# Substitutions in a minibinder against a Neisseria solute binding protein

The target was a transferrin-binding protein-like solute binding protein from Neisseria, possibly a single domain of the full protein. Its binding site lay mostly on β-strands and mixed nonpolar, polar and charged residues.

Target sequence: MQSIGGFYTMLSVDGADNKVINRMGNPDILEVNGQKINLLPQTFDAANGMLSLSDNKIIRAIGTHLQYGHYGFYGSKKENGELNSSLVFYQGLMTPVEAMPQTGSAIYQGNAFYNDVSNINTVGSSLFNVDFSEKSLTGGVYSAEGRFNPVMLQANIAGNRFVYVDGTTKNSMSGIFLGPQAEEMAGRFDHPSEGKSGTFGAAMLKE

Starting minibinder, 77 residues: DEMTIEVQEIPGVFLIDVPRELLPDLVEELEEHGFDAEIIATYEDNDDIVEIVLNKSDDDDSAEIVRRILERFNRER

The two are predicted to dock like this:
Amino acid sequence: MQSIGGFYTMLSVDGADNKVINRMGNPDILEVNGQKINLLPQTFDAANGMLSLSDNKIIRAIGTHLQYGHYGFYGSKKENGELNSSLVFYQGLMTPVEAMPQTGSAIYQGNAFYNDVSNINTVGSSLFNVDFSEKSLTGGVYSAEGRFNPVMLQANIAGNRFVYVDGTTKNSMSGIFLGPQAEEMAGRFDHPSEGKSGTFGAAMLKE
Amino acid sequence: DEMTIEVQEIPGVFLIDVPRELLPDLVEELEEHGFDAEIIATYEDNDDIVEIVLNKSDDDDSAEIVRRILERFNRER
């Protein structure tokens, strides 16, 4: 049993229901309303660490390239093929607060899922400059093939978490640092002012 | 104690964990002082704890005002 942190949004017609994850457990299992969801199939083939599977019952779009966590989308379908429920999430083995770097900066690079009116869990990349001295980060989510415009992101670091909310636009992001020495990060963003959303996961560049 | 308001003051924001029973009164008072409190989540294993965020103002005593309000609510529980 390991200390698991994270977040999920349950999406419905009535809006989003946001939950903080803070429990002991298995980072490969998402627990929602008493139900356990195995994030990874028993066997899977994920292009570049990005799993995308859909059948008559389940939609999965999950980042699998991180050592300490997962992020993405999990949805269930009704018999008629329509979405019954959906989850946007990030979860993993949080860096202990006392192990968080207190000085210096680092670049984190990884992947993302991007959503707008024309993009459903479109794979992109992520890049963040994290300043541990200033307790801040800036970066974004990008499309190498130009499928969507860059999404510029920023947040403040609170312990082993990061958060940002714009009081006017209601654009937001949140996430966690992962691993024993903040080796990775995972998070989500929601920009309702532009109809954009996504999840991301990135690892610290070591040179 | 188990019903206290927990706060983290970080650059740019207050991140506040509030017992659900106190939330309406706290938000009302924060809004009376010009703050816009945003509910960002509840805890998966405890729906009685609500997480909100307040953005800090750069050019006044907003942090002191917020701390004073929170301390009073904790004292008066």
């Amino acid at each position: 049993m390991q200390s698991i942190g994270g977040f999920y949004t349950m999406l419905s017609v009535d809006g989003a229901d946001n939950k903080v994850i803070n429990r002991m457990g298995n980072p490969d299992i998402l627990e929602v309303n008493g139900q356990k969801i195995n994030l990874l199939p028993q066997t899977f083939d994920a292009a570049n660490g990005m799993l995308s599977l859909s059948d008559n019952k389940i939609i999965r779009a999950i980042g699998t390239h991180l050592q300490y966590g997962h992020y993405g989308f999990y949805g269930s379908k009704k018999e008629n093929g329509e979405l019954n429920s959906s989850l946007v999430f990030y979860q993993g083995l949080m860096t202990p607060v006392e192990a968080m770097p207190q000085t210096g900066s680092a670049i984190y690079q990884g992947n993302a899922f991007y959503n707008d009116v024309s993009n459903i869990n479109t794979v992109g990349s992520s890049l963040f400059n994290v300043d541990f001295s200033e307790k801040s980060l800036t970066g974004g989510v990008y499309s190498a093939e130009g499928r969507f415009n860059p999404v510029m992101l920023q947040a403040n670091i609170a312990g082993n978490r990061f958060v940002y909310v714009d009081g006017t636009t209601k654009n937001s992001m949140s996430g966690i640092f992962l691993g024993p020495q903040a080796e990775e990060m995972a998070g989500r963003f929601d920009h309702p002012s532009e109809g954009k959303s996504g999840t991301f996961g990135a690892a610290m560049l070591k040179e | 104690d188990e019903m206290t308001i927990e706060v983290q003051e970080i650059p740019g924001v207050f991140l506040i964990d509030v017992p659900r029973e106190l939330l309406p009164d706290l938000v009302e008072e924060l809004e009376e002082h010009g703050f816009d409190a945003e509910i960002i989540a509840t805890y998966e294993d405890n729906d009685d704890i609500v997480e909100i965020v307040l953005n800090k103002s750069d050019d006044d005593d907003s942090a002191e005002i917020v701390r004073r309000i929170l301390e009073r609510f904790n004292r008066e529980r």

All structures and outcomes were computed predictions, and none was checked by experiment. Each candidate was made from the best design so far, called the parent, and compared with it.

## A41->G

The substitution A41->G, in the binder's third strand, was predicted to be advantageous. The starting design could not be placed reliably on the target, whereas this candidate docked with G41 grazing target N18. Removing the methyl group may have let the strand approach more closely. G41 was carried forward.

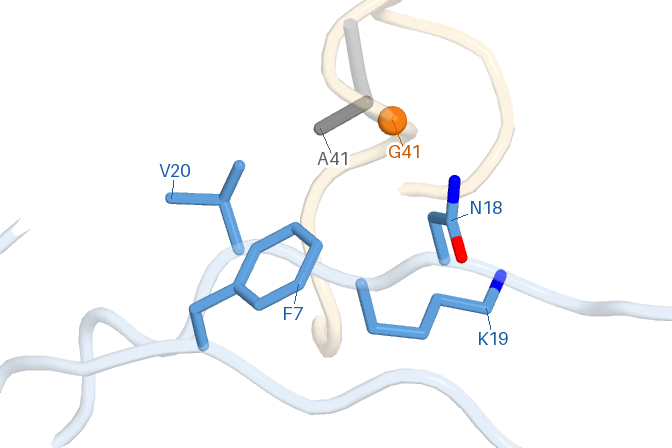
A41->G is shown with the old side chain in gray, the new residue in orange, and target F7, N18, K19 and V20 in blue. These views use one predicted model apiece and draw its polar contacts as dashes; the description keeps to bonds found in a majority of the models.

## V13->L

Predicted affinity increased with V13->L, in the binder's second strand. Valine had only brushed target N156 and V163, while leucine settled against V163. Its extra carbon probably supplied the reach for a useful hydrophobic contact. This candidate became the parent.

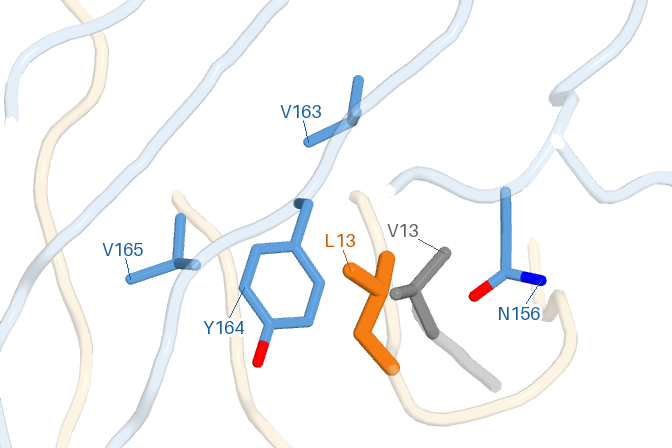
V13->L is shown with target N156, V163, Y164 and V165.

## D36->L

The candidate carrying D36->L, in the third strand, scored below the parent. Aspartate had made light contact with target K170, but leucine found no stable partner. Losing a negative charge near the lysine was a plausible cause, and D36 stayed.

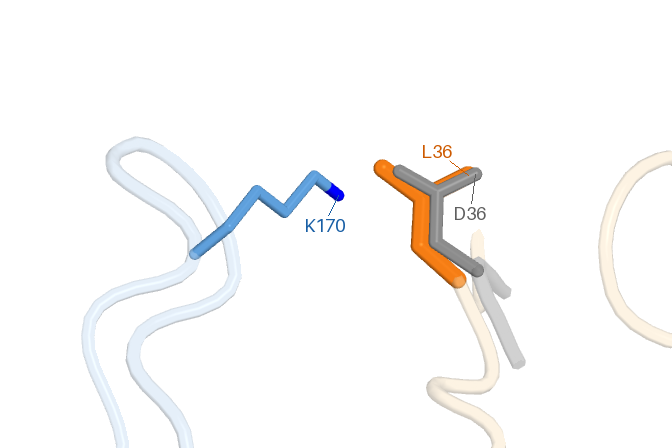
D36->L is shown with target K170.

## G41->D

G41->D, in the third strand, was predicted to be severely damaging. Glycine had lain lightly against target N18, but with aspartate the binder had no reliable placement. Alanine had shown the same problem, suggesting little room for a side chain here. G41 was kept.

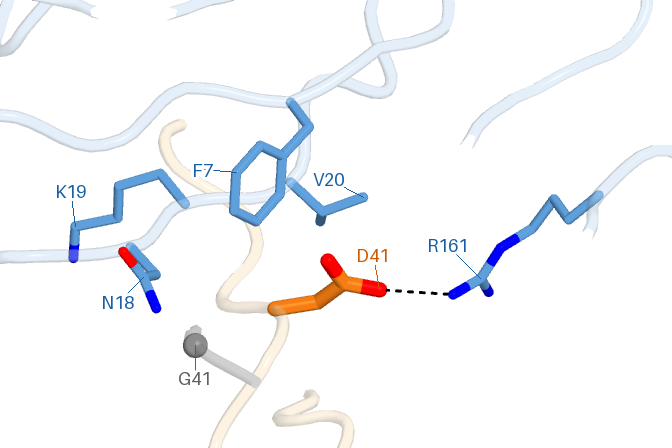
G41->D is shown with target F7, N18, K19, V20 and R161.

## Y43->D

Farther along that strand, Y43->D was expected to reduce affinity greatly. Tyrosine had rested against target V20 and N22, and without it no dependable binding arrangement emerged. A short, charged side chain presumably could not replace the broad surface of the ring. The parent was retained.

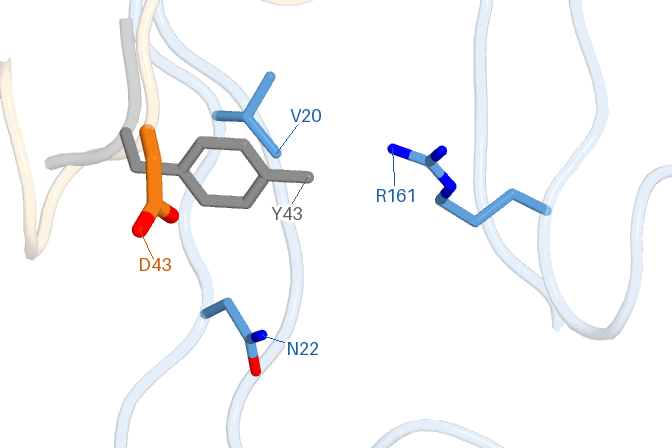
Y43->D is shown with target V20, N22 and R161.

## I10->L

Predicted affinity decreased with I10->L, in the first strand. Both isomers contacted target N156 and A158. Elsewhere, binder E44 gained contact with target Y8, while binder I40 lost its packing against target F7. That distant hydrophobic loss may have mattered, since the local partners were unchanged. I10 remained.

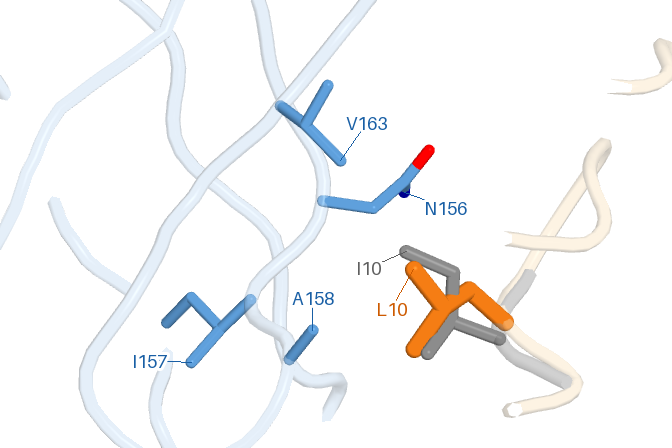
I10->L is shown with target N156, I157, A158 and V163.

## Q8->Y

Q8->Y, also in the first strand, was predicted to be damaging. Glutamine had lain against target A158, whereas tyrosine made no lasting contact, and binder I40 again parted from target F7. The rigid ring was perhaps unable to follow the path of the flexible glutamine. The substitution was discarded.

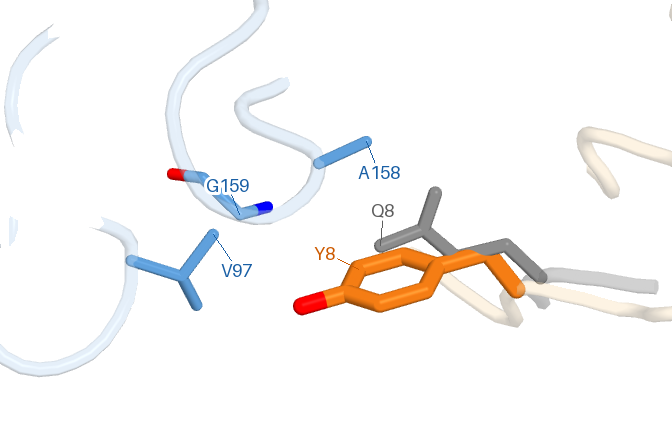
Q8->Y is shown with target V97, A158 and G159.

## E38->T and E44->D

The candidate combining E38->T, in the third strand, with E44->D, in the following loop, scored far above the parent. E38 had contacted target V165 and formed a salt bridge with target K170. Threonine kept the V165 contact and hydrogen-bonded to the lysine instead, a mixed role suited to its methyl and hydroxyl groups.

D44 preserved the glutamate's backbone hydrogen bond to target V20, its contact with I21 and its salt bridge with R23. It added packing against target K19 and R23, and the close approach to the negatively charged target E31 disappeared. The shorter acid may therefore have kept an attraction while easing a repulsion. Binder L15 and D45 also gained contacts with target V163 and R23, respectively.

Neither substitution was tested alone, so the credit could not be divided. Both entered the new parent.

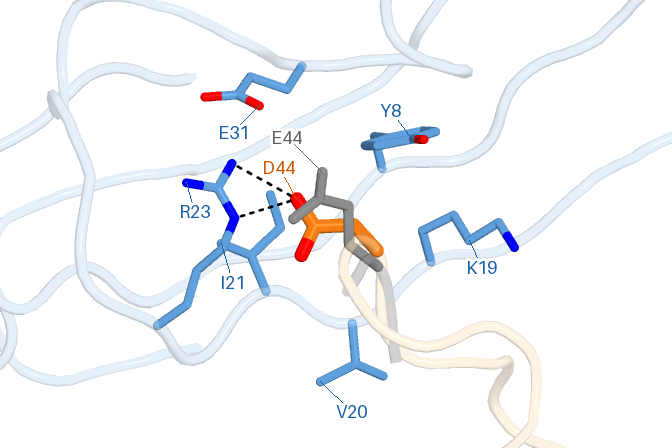
E44->D is shown with target Y8, K19, V20, I21, R23 and E31.

## L15->W

With L15->W, in the second strand, predicted affinity decreased sharply. Leucine had contacted target V163, and tryptophan reached A158, R161 and F162 as well. However, binder I40 lost its backbone hydrogen bond to target N18. Binder D44 traded packing against target K19 and R23 for packing against V20 and a hydrogen bond to the N22 backbone. The bulky ring may have gained its contacts at the expense of the overall fit. L15 was kept.

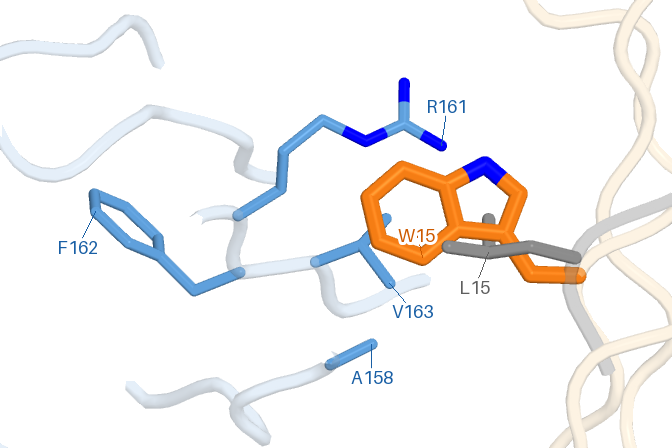
L15->W is shown with target A158, R161, F162 and V163.

## I10->L with T38 and D44 present

Repeated in the newer parent, I10->L was again expected to reduce affinity. Leucine still met target N156 and A158, but binder L15 lost contact with target V163, and binder D44 and D45 no longer lay against target R23. Together, the two results suggested that isoleucine's branching helped seat other parts of the binder. The parent was unchanged.

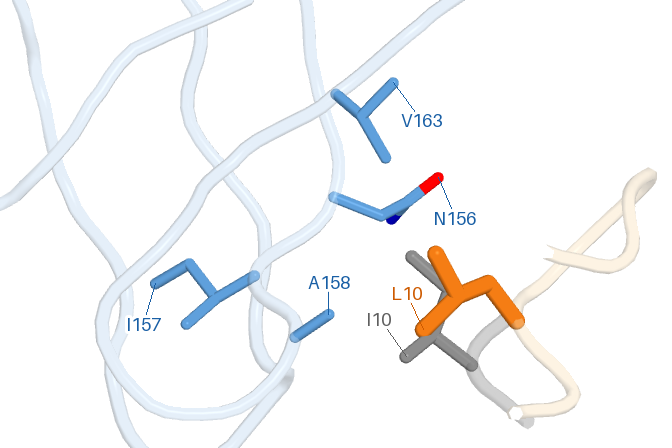
I10->L is shown with target N156, I157, A158 and V163.

## D36->P

The third-strand substitution D36->P scored below the parent. By now D36 formed a salt bridge with target K170, and proline offered no persistent contact in its place. Binder I40 lost its hydrogen bond to target N18, while binder D44 lost packing against target K19 and R23 but bonded to the N22 backbone. As with leucine, the missing charge was a likely cause, although proline can also distort a strand. D36 was retained.

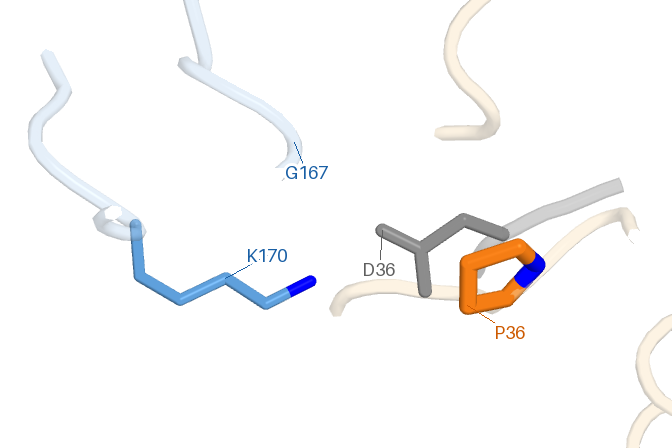
D36->P is shown with target G167 and K170.

## D59->N

D59->N, in a binder loop, was predicted to be damaging. Neither residue engaged the target consistently, so local contacts did not explain the result. Binder I40 and D44 lost the same contacts as with L15->W and D36->P, a warning that these distant changes were not specific to any one substitution. The candidate was set aside.

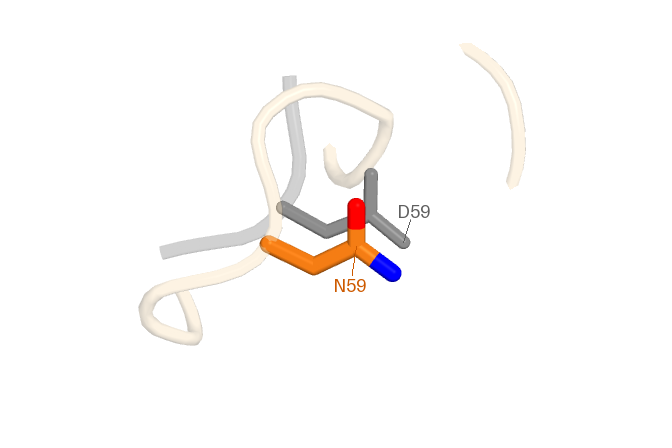
D59->N is shown with no target residue near enough to draw.

## Y43->I

The candidate with Y43->I, in the third strand, scored far below the parent. Isoleucine kept the contact with target V20 but missed N22. Binder D44 lost both its salt bridge and its packing with target R23, and the bond from binder I40 to target N18 disappeared. Since aspartate had also fared poorly, this position seemed to need tyrosine's size and shape, and hydrophobicity alone was insufficient. Y43 stayed.

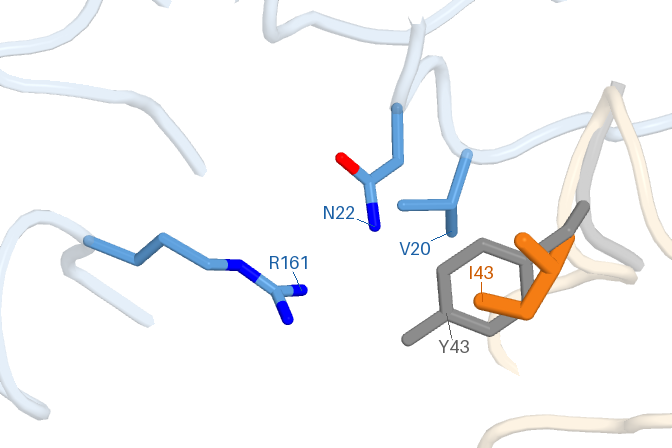
Y43->I is shown with target V20, N22 and R161.

## L13->Y

L13->Y, in the second strand, was expected to reduce affinity substantially. Tyrosine exchanged leucine's contact with target V163 for contacts with Y164 and V165, including a hydrogen bond to the V165 backbone. The binder shifted, separating its P11 from target N156 and its D44 from target K19 and I21. Valine had apparently been too short here and tyrosine too large, so leucine was kept.

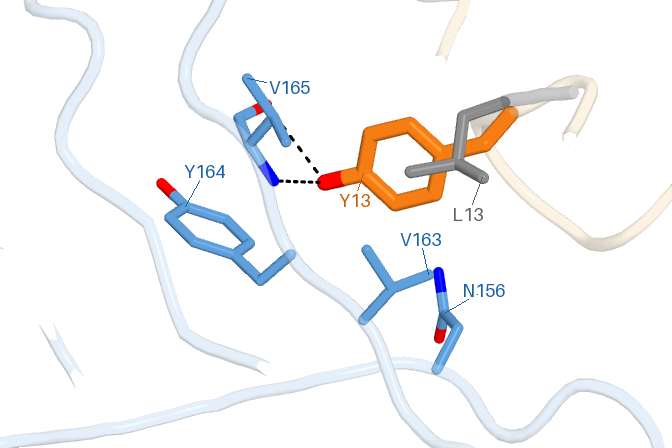
L13->Y is shown with target N156, V163, Y164 and V165.

## I10->M

Predicted affinity decreased with the first-strand substitution I10->M. Methionine retained isoleucine's contacts with target N156 and A158 and extended to V163, but binder L15 lost its own contact with that valine. The longer side chain may simply have displaced a useful neighbor. I10 was retained.

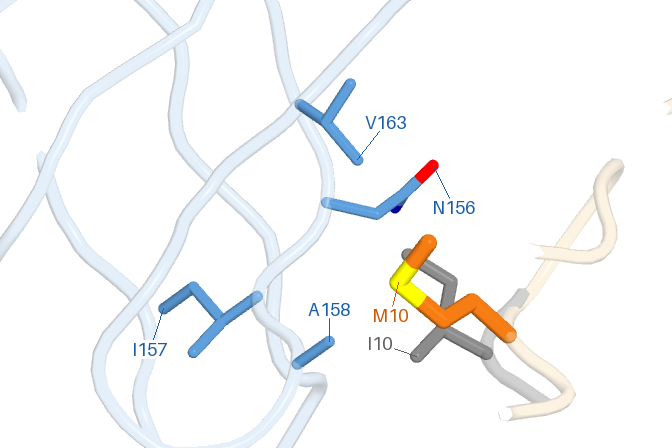
I10->M is shown with target N156, I157, A158 and V163.

## The design with V13->L, E38->T, A41->G and E44->D

The best design carried these four substitutions. It scored far above the starting design, and its interface was predicted with confidence.

Final sequence: DEMTIEVQEIPGLFLIDVPRELLPDLVEELEEHGFDATIIGTYDDNDDIVEIVLNKSDDDDSAEIVRRILERFNRER

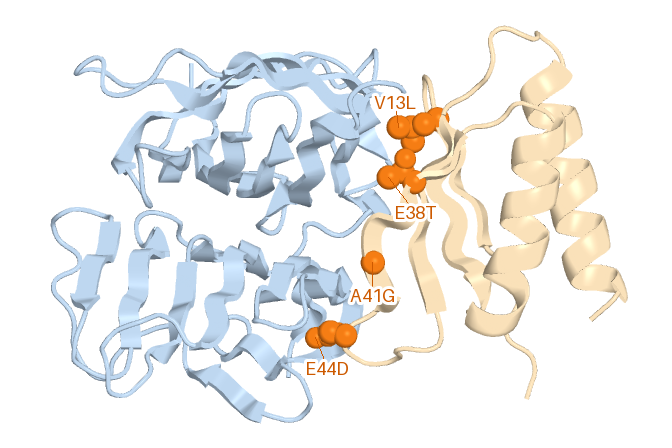
The whole final complex is shown with the target in pale blue, the binder in pale orange, and side chains that differ from the start as orange spheres.

## What the predictions favored

The predictions favored a binder whose third strand and following loop paired with the target strand around N18 to V20, through backbone hydrogen bonds from binder I40, T42 and D44. Along this stretch, I40 lay against target F7, glycine was preferred at position 41, and tyrosine at 43 spanned target V20 and N22.

On the binder's first two strands, medium-sized aliphatic side chains were favored: I10 against target N156 and A158, and L13 and L15 against target V163. Binder P11, V53 and N55, which were never varied, added contacts with target N156, V165 and G167, respectively.

Acidic residues met the target's positive charges, with binder D36, D44, D47 and E51 forming salt bridges to target K170, R23, K19 and R161, respectively. The short acid at binder position 44 and threonine at 38 were favored as a pair.

The predictions disfavored adding a side chain at binder position 41, removing the ring at 43 or the charge at 36 or 59, and exchanging I10 for leucine or methionine. They also disfavored large aromatics at 8, 13 and 15, even where a ring reached more of the target.